# Sequence variants of a nanobody directed at an ArsR-family regulator

The target is an ArsR-family DNA-binding transcriptional regulator from Bacteroidota.

Target sequence: MKARRDVYQAIADPTRRAIINMIASQPHNVNTIAANFDVTRQAISLHIQILADCGLINVKQQGRDRICEARLDQLGEISAWVDQYRQHWESKLDSLEKYVEQLKNERNGKQSK

Starting nanobody, numbered sequentially along the chain: EVQLVESGGGLVQPGGSLRLSCAASGFTISDTTNIGWVRRAPGKGEELVAYLAAIFEVTDYADSVKGRFTISADISKNTAYLQMNSLRVEDTAVYYCAKIEDYYGYYFDHWGQGTLVTVSS

Folding the sequences together gives this model.
Amino acid sequence: MKARRDVYQAIADPTRRAIINMIASQPHNVNTIAANFDVTRQAISLHIQILADCGLINVKQQGRDRICEARLDQLGEISAWVDQYRQHWESKLDSLEKYVEQLKNERNGKQSK
Amino acid sequence: EVQLVESGGGLVQPGGSLRLSCAASGFTISDTTNIGWVRRAPGKGEELVAYLAAIFEVTDYADSVKGRFTISADISKNTAYLQMNSLRVEDTAVYYCAKIEDYYGYYFDHWGQGTLVTVSS
Repeated sequence: MKARRDVYQAIADPTRRAIINMIASQPHNVNTIAANFDVTRQAISLHIQILADCGLINVKQQGRDRICEARLDQLGEISAWVDQYRQHWESKLDSLEKYVEQLKNERNGKQSK
Repeated sequence: EVQLVESGGGLVQPGGSLRLSCAASGFTISDTTNIGWVRRAPGKGEELVAYLAAIFEVTDYADSVKGRFTISADISKNTAYLQMNSLRVEDTAVYYCAKIEDYYGYYFDHWGQGTLVTVSS
């Protein structure tokens, strides 16, 4: 089954990330999205197809308009991947913070006599 | 499994018309789907003759067929079409429909088996 594109591949492109950022605050008409980028409508249509295929956006027809909505909950896999490294860095920063504080206390203790 | 099945080819005289069909299964043709028709003539490479970006209701055609061919889709039938009018001998080819996936270098991952169009007197 080829149900979905790789979400990491979908967000690797700067234009696709910018499209997501644009519609994250509110849904937009596809024509408005296309107007905000200096690329062809063909290129935008392929970006939209990629985002829709991986489930990061929905496109709904409202009258004559086609409205793109972000599905940010579908970034969960990426969020989880990033979180394991963020916890690692937070642990290292906590250790560094304790070490720096230890150095300050040792220096102050020697000079305060 | 994603499948595309072309039909509607055959033998036709110059100036005649044919309508090719492309039935999709394993995926849905929708407003976000980009569909193309590609032809391969004997001894020649592949030529993208028609392209449909449904989200913008935009079509594009190779110069060799512009004004004579029309691409369309019927979402309710999960089918794309190529209406070919004013056919010429040089239009003789095997015609394939494809879901266009530009991310991988303009490479079409999903091809039909093709349908033969022969234009001769």

All structures and outcomes described here are computed predictions rather than measurements.

(1) For I55V with Y104D, the prediction is that binding goes down relative to the starting design, which serves as the reference. In that design, binder I55 in CDR2 rests against target V30, S45, I48, V59 and R66, while binder Y104 in CDR3 has no stable partner. The variant cannot be placed reliably on the target, so the contacts do not explain the loss.

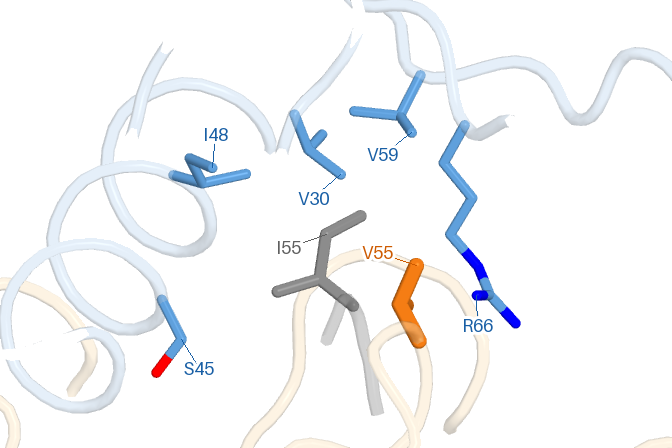
I55V overlaid on the reference pose, with the old side chain in gray, the new one in orange, and target V30, S45, I48, V59 and R66 in blue. In every panel, a dashed line is a polar contact in that particular model; the description keeps to bonds found in a majority of the models.

(2) When T32H, N34T and I55W are applied, contact with the target is expected to weaken. In CDR1 of the reference, T32 lies against target A52 and V59, and N34 hydrogen-bonds to target S45 and Q49. Larger rings at binder positions 32 and 55 may crowd the interface, and threonine may lack the reach of asparagine, but the variant's binding mode is uncertain.

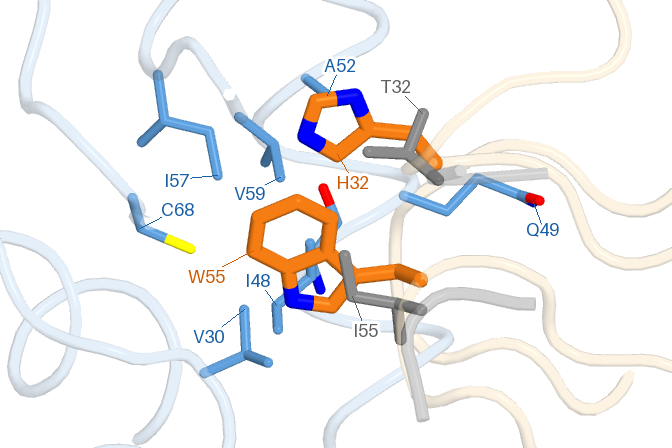
I55W and T32H overlaid on the reference pose, near target V30, I48, A52 and V59.

(3) With N34G and A54E introduced, the predicted affinity for the target falls. Glycine removes the amide that bonds to the target helix at S45 and Q49, and glutamate adds bulk and charge where binder A54 only grazes target R66. No dependable pose emerges, and either edit could be responsible.

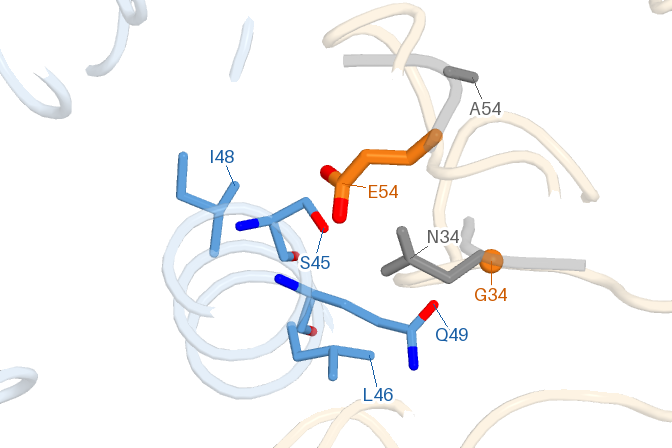
N34G and A54E superposed on the reference pose, beside target S45, L46, I48 and Q49.

(4) The computed effect of N34L with Y104R on binding is unfavorable. Leucine is close to asparagine in size but cannot form its side-chain hydrogen bonds with target S45 and Q49. This suggests that binder position 34 needs polarity, although the pose is unresolved and the new positive charge in CDR3 may also matter.

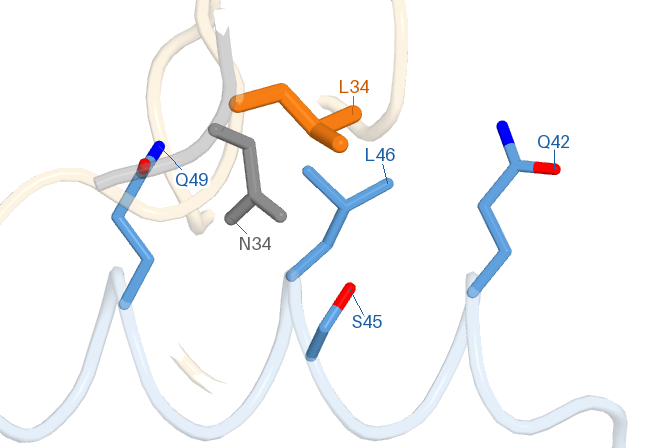
N34L overlaid on the reference pose, with target Q42, S45, L46 and Q49.

(5) N34A with D102V is modelled as a probable impairment. Binder D102 in CDR3 only brushes target L46 in the reference, whereas binder N34 is closely engaged with the same helix. Loss of the amide is therefore a plausible cause, but the edits are not separated and the variant has no reliable placement.

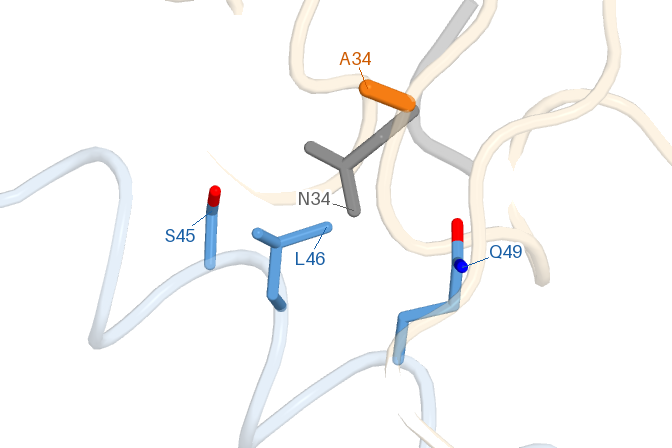
N34A superposed on the reference pose, facing target S45, L46 and Q49.

(6) The calculations indicate that A53S with I100T disfavors complex formation. Binder A53 in CDR2 lightly touches target S45, and I100 in CDR3 hydrogen-bonds to target Q49 through its backbone, which threonine could also do. These contacts do not explain the loss, and the new pose is uncertain. The starting design remains the reference.

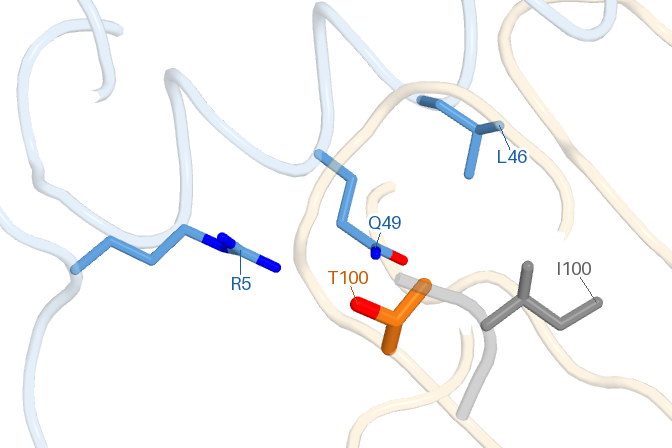
I100T overlaid on the reference pose, near target R5, L46 and Q49.

(7) For I55V with V58E, predicted binding is sharply up, and this variant becomes the reference. Binder V58 in CDR2 has no lasting contact, whereas E58 lies along target R41 and forms a salt bridge with it. Binder V55 loses target V59, keeps V30, S45, I48 and R66, and adds a backbone hydrogen bond to R66. Elsewhere, binder A54 and D60 gain hydrogen bonds to target S45 and Q42 respectively, binder Y103 meets target L46, and binder Y51 loses its bond to S45. The new charge pair is a likely contributor, though V58E is not tested alone.

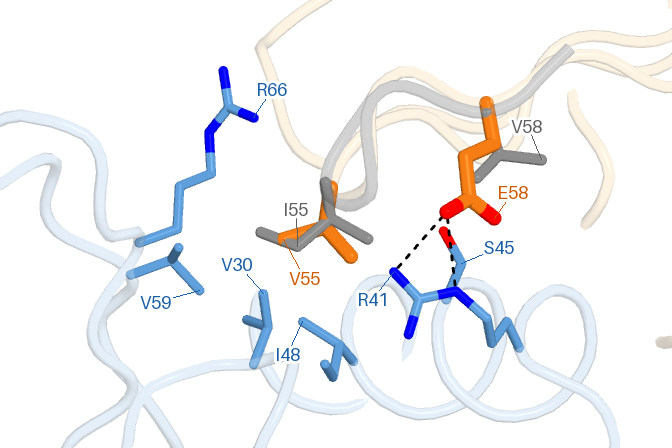
I55V and V58E with target V30, R41, S45, I48, V59 and R66.

(8) When N34D and V55I are applied, contact with the target is expected to weaken greatly. Binder D34 still hydrogen-bonds to the side chain of target S45 but loses the bonds that N34 makes from its side chain to the S45 backbone and to Q49, plausibly because a carboxylate cannot act as a donor. Binder I55 lacks the backbone bond to target R66. The pose shifts, and binder D60 and Y103 disengage from target Q42 and L46.

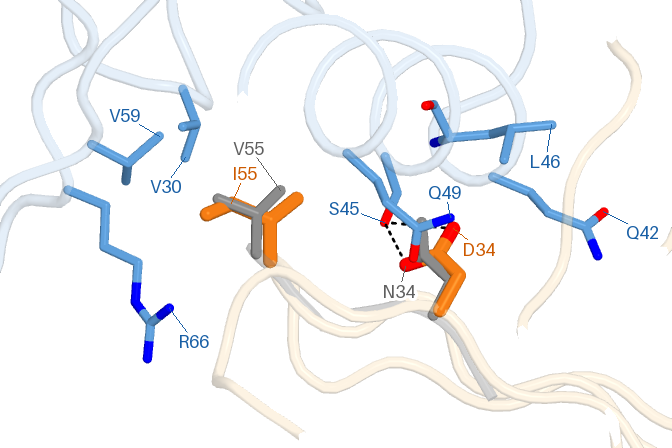
V55I and N34D among target V30, S45, Q49 and R66.

(9) With T32I, N34D and F56Y introduced, the modelled affinity falls steeply. In the reference, binder T32 touches target V59, and F56 in CDR2 sits among target V30, A34, R41, I44 and S45. A hydroxyl in this largely nonpolar site could compound the loss of the donor at binder position 34, but there is no trustworthy pose to confirm it.

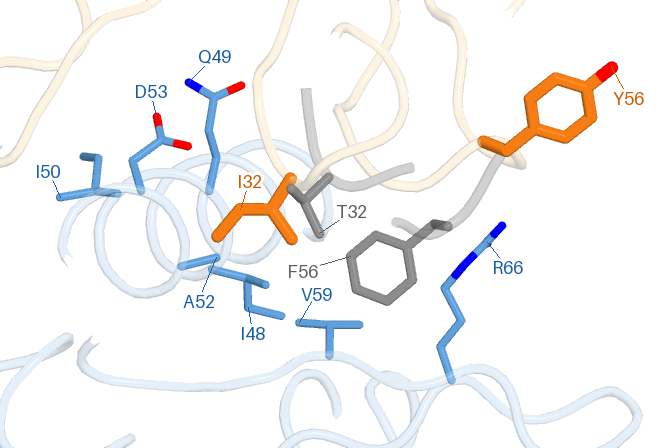
F56Y and T32I overlaid on the reference pose, with target I48, Q49, A52, V59 and R66.

(10) The computed effect of T32V with Y104D is favorable, and both edits pass into the reference. Valine replaces the threonine hydroxyl with a methyl group, keeping contact with target V59 and adding Q49, which suggests that this patch suits a nonpolar side chain. Binder Y104, which by now hydrogen-bonds to target D13, gives way to an aspartate with no steady partner. The contacts point toward T32V without isolating it.

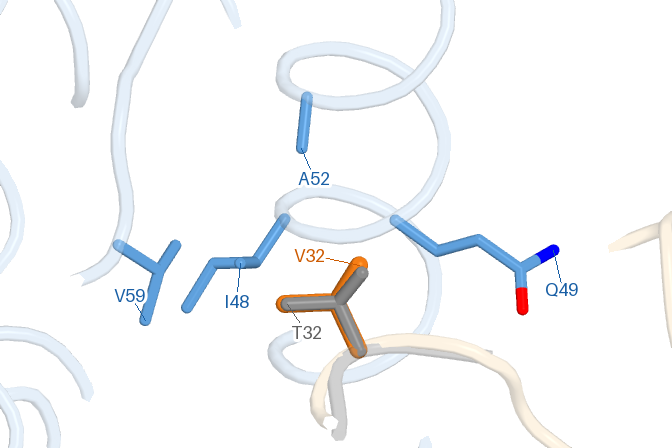
T32V beside target I48, Q49, A52 and V59.

(11) F56Y with Y107H is modelled as a probable impairment, and a large one. Binder Y56 keeps most neighbors of the phenylalanine but loses target A34, while position 107 in CDR3 makes no stable contact with either side chain. The binder moves, and its A54 and V55 lose their backbone bonds to target R66. The added hydroxyl may fit poorly and displace CDR2.

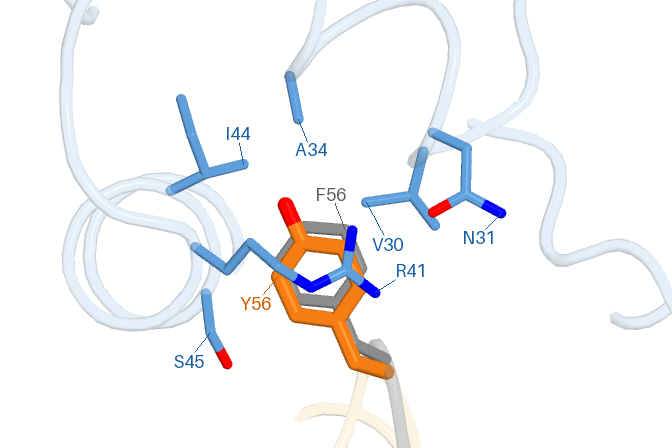
F56Y among target V30, N31, A34, R41, I44 and S45.

(12) The calculations indicate that D31F with H110M is roughly neutral toward complex formation, so the reference stands. In CDR1, F31 gives up the aspartate's salt bridge to target R66 but spreads over V59, K60 and R66, while binder V32 loses touch with target Q49. Binder position 110 stays out of steady contact. The added packing may about offset the losses.

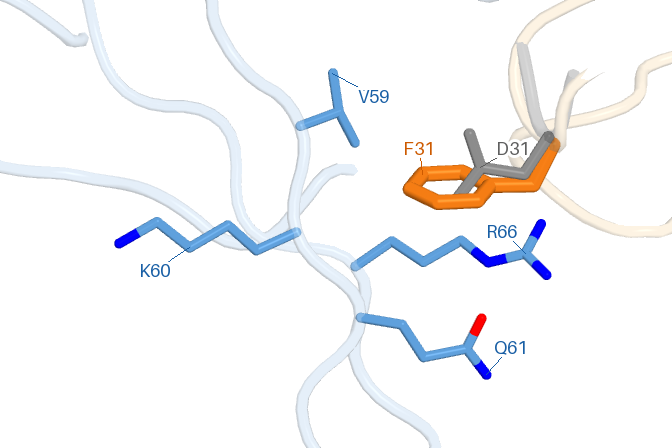
D31F against target V59, K60, Q61 and R66.

(13) For K99N with Y103L, both in CDR3, predicted binding is down. Binder N99 trades the lysine's salt bridge with target D53 for a hydrogen bond to Q49, and binder L103 touches target Q42 and L46 instead of L46 and H47. Binder N34 also loses its side-chain bond to Q49. Gains elsewhere, including a salt bridge from binder E101 to target R5, apparently do not compensate.

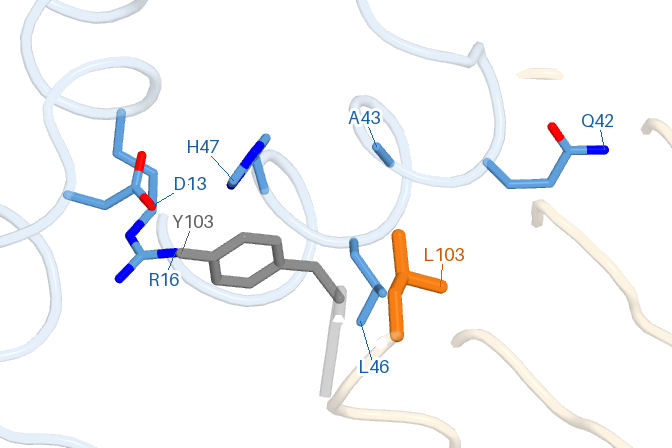
Y103L with target Q42, A43, L46 and H47.

(14) When D31I, E101D and Y103E are applied, contact with the target is expected to strengthen, and all three are carried forward. Binder I31 exchanges the salt bridge with target R66 for a backbone hydrogen bond and extends its packing to V59 and K60. Binder E103 leaves target L46 and H47 to pair with R16, despite the like charge of nearby D13, while binder D101 loses a backbone bond to target R5. Binder V32 gains target A52, and N34 loses its side-chain bond to target Q49. The broader packing and the new charge pair may share the credit.

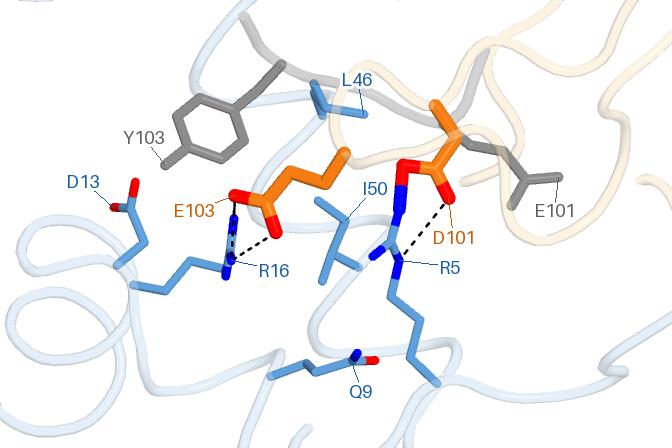
Y103E and E101D near target R5, D13, R16 and L46, with the previous binder overlaid on the new pose.

(15) With N34D, A54L and E58D introduced, the predicted affinity falls a long way. Binder D34 loses the hydrogen bond to the backbone of target S45, and binder L54 loses its own backbone bond to that serine. Binder D58 keeps the salt bridge with target R41 but no longer lies against it, presumably because it is shorter. Contacts from binder I31 and V55 to target R66 also diminish, so the damage seems widely spread.

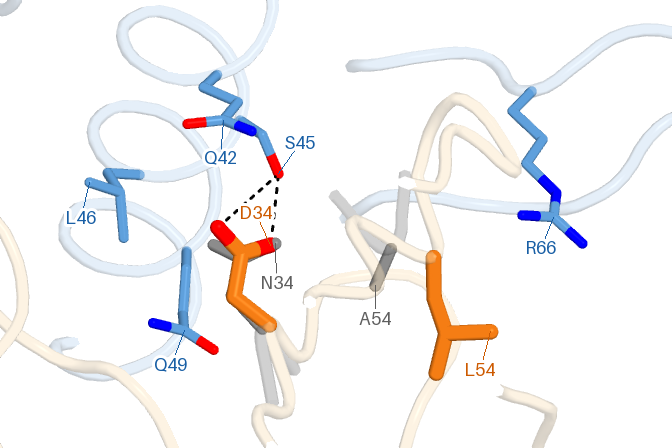
N34D and A54L with target Q42, S45, L46, Q49 and R66.

(16) The computed effect of V32T, N34Q and E58D is strongly unfavorable. The edits return a hydroxyl to the patch at target A52 and V59, lengthen the amide facing target S45, and shorten the partner of target R41. Each could spoil a close fit, but the pose is too uncertain to tell.

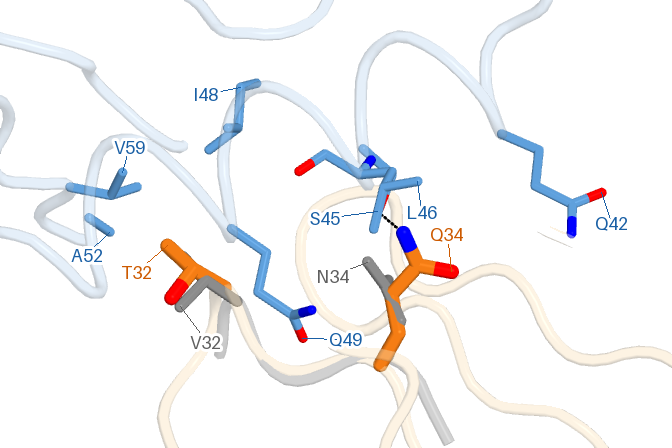
N34Q and V32T near target S45, Q49, A52 and V59.

(17) N34D with E103Y is modelled as a probable impairment. Binder D34 again lacks the bond to the backbone of target S45, consistent with a need for a donor there. Binder Y103 settles against target A43 and H47 at the cost of the salt bridge to R16. A new backbone bond from binder D101 to target R5 does not appear to make up the difference.

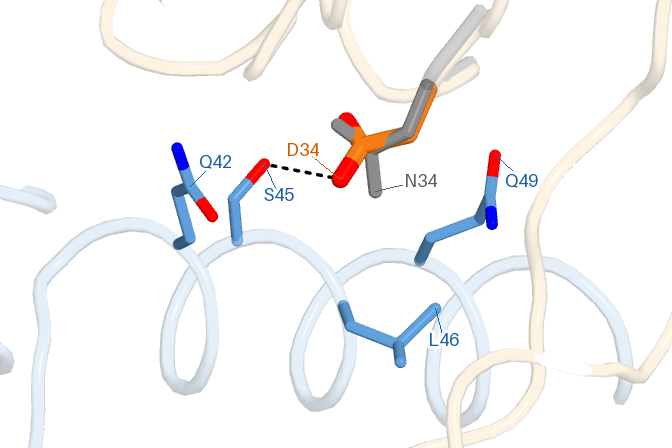
N34D facing target Q42, S45, L46 and Q49.

(18) The calculations indicate that N34H with Y107Q strongly disfavors complex formation. Histidine can donate a hydrogen bond, but its ring may not fit where binder N34 meets target S45 and Q49. Binder Y107 bonds to the backbone of target A3 in the current reference, so its replacement may also be costly. The variant finds no well-defined pose.

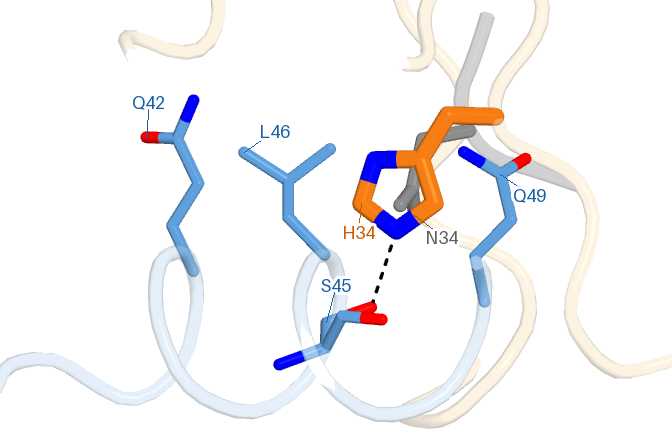
N34H beside target Q42, S45, L46 and Q49.

The best design overall is variant 14, which carries D31I, T32V, I55V, V58E, E101D, Y103E and Y104D. It is predicted to bind far better than the starting design, and its interface is modelled with confidence.

Final sequence: EVQLVESGGGLVQPGGSLRLSCAASGFTISIVTNIGWVRRAPGKGEELVAYLAAVFEETDYADSVKGRFTISADISKNTAYLQMNSLRVEDTAVYYCAKIDDEDGYYFDHWGQGTLVTVSS

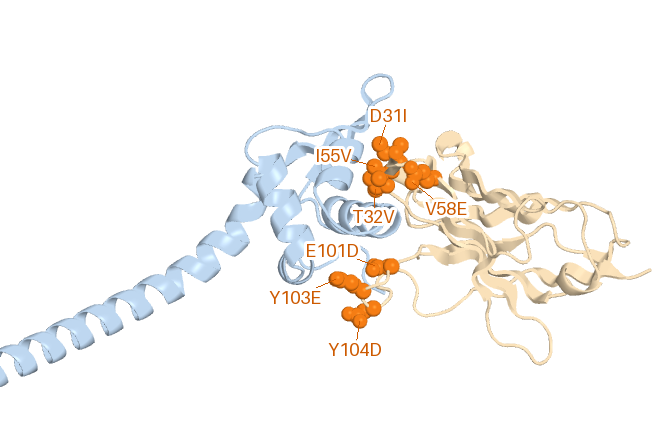
The final complex, with the target in pale blue, the binder in pale orange, and side chains that differ from the start as orange spheres.

The predictions favor a binder that holds the target helix around S45 and Q49 with hydrogen bonds and covers the adjoining surface with nonpolar side chains. Since every variant combines edits, the preferences at single positions are inferences. The most consistent is for asparagine at binder position 34, whose compact amide reaches both the side chain and the backbone of target S45. In CDR2, V55 and F56 cover the patch around target V30, I44 and I48. In CDR1, I31 and V32 suit the surface around target A52, V59 and K60.

Around this core, the predictions favor complementary charges: binder E57 with target R66, E58 with target R41, K99 with target D53, and E103 with target R16. They argue against replacing binder N34, since every variant that does so fares worse, whether the substitute is smaller, larger, nonpolar or acidic. More tentatively, they disfavor a hydroxyl at binder position 32 or 56, added bulk at 54 or 55, a shorter acid at 58, and loss of the positive charge at 99.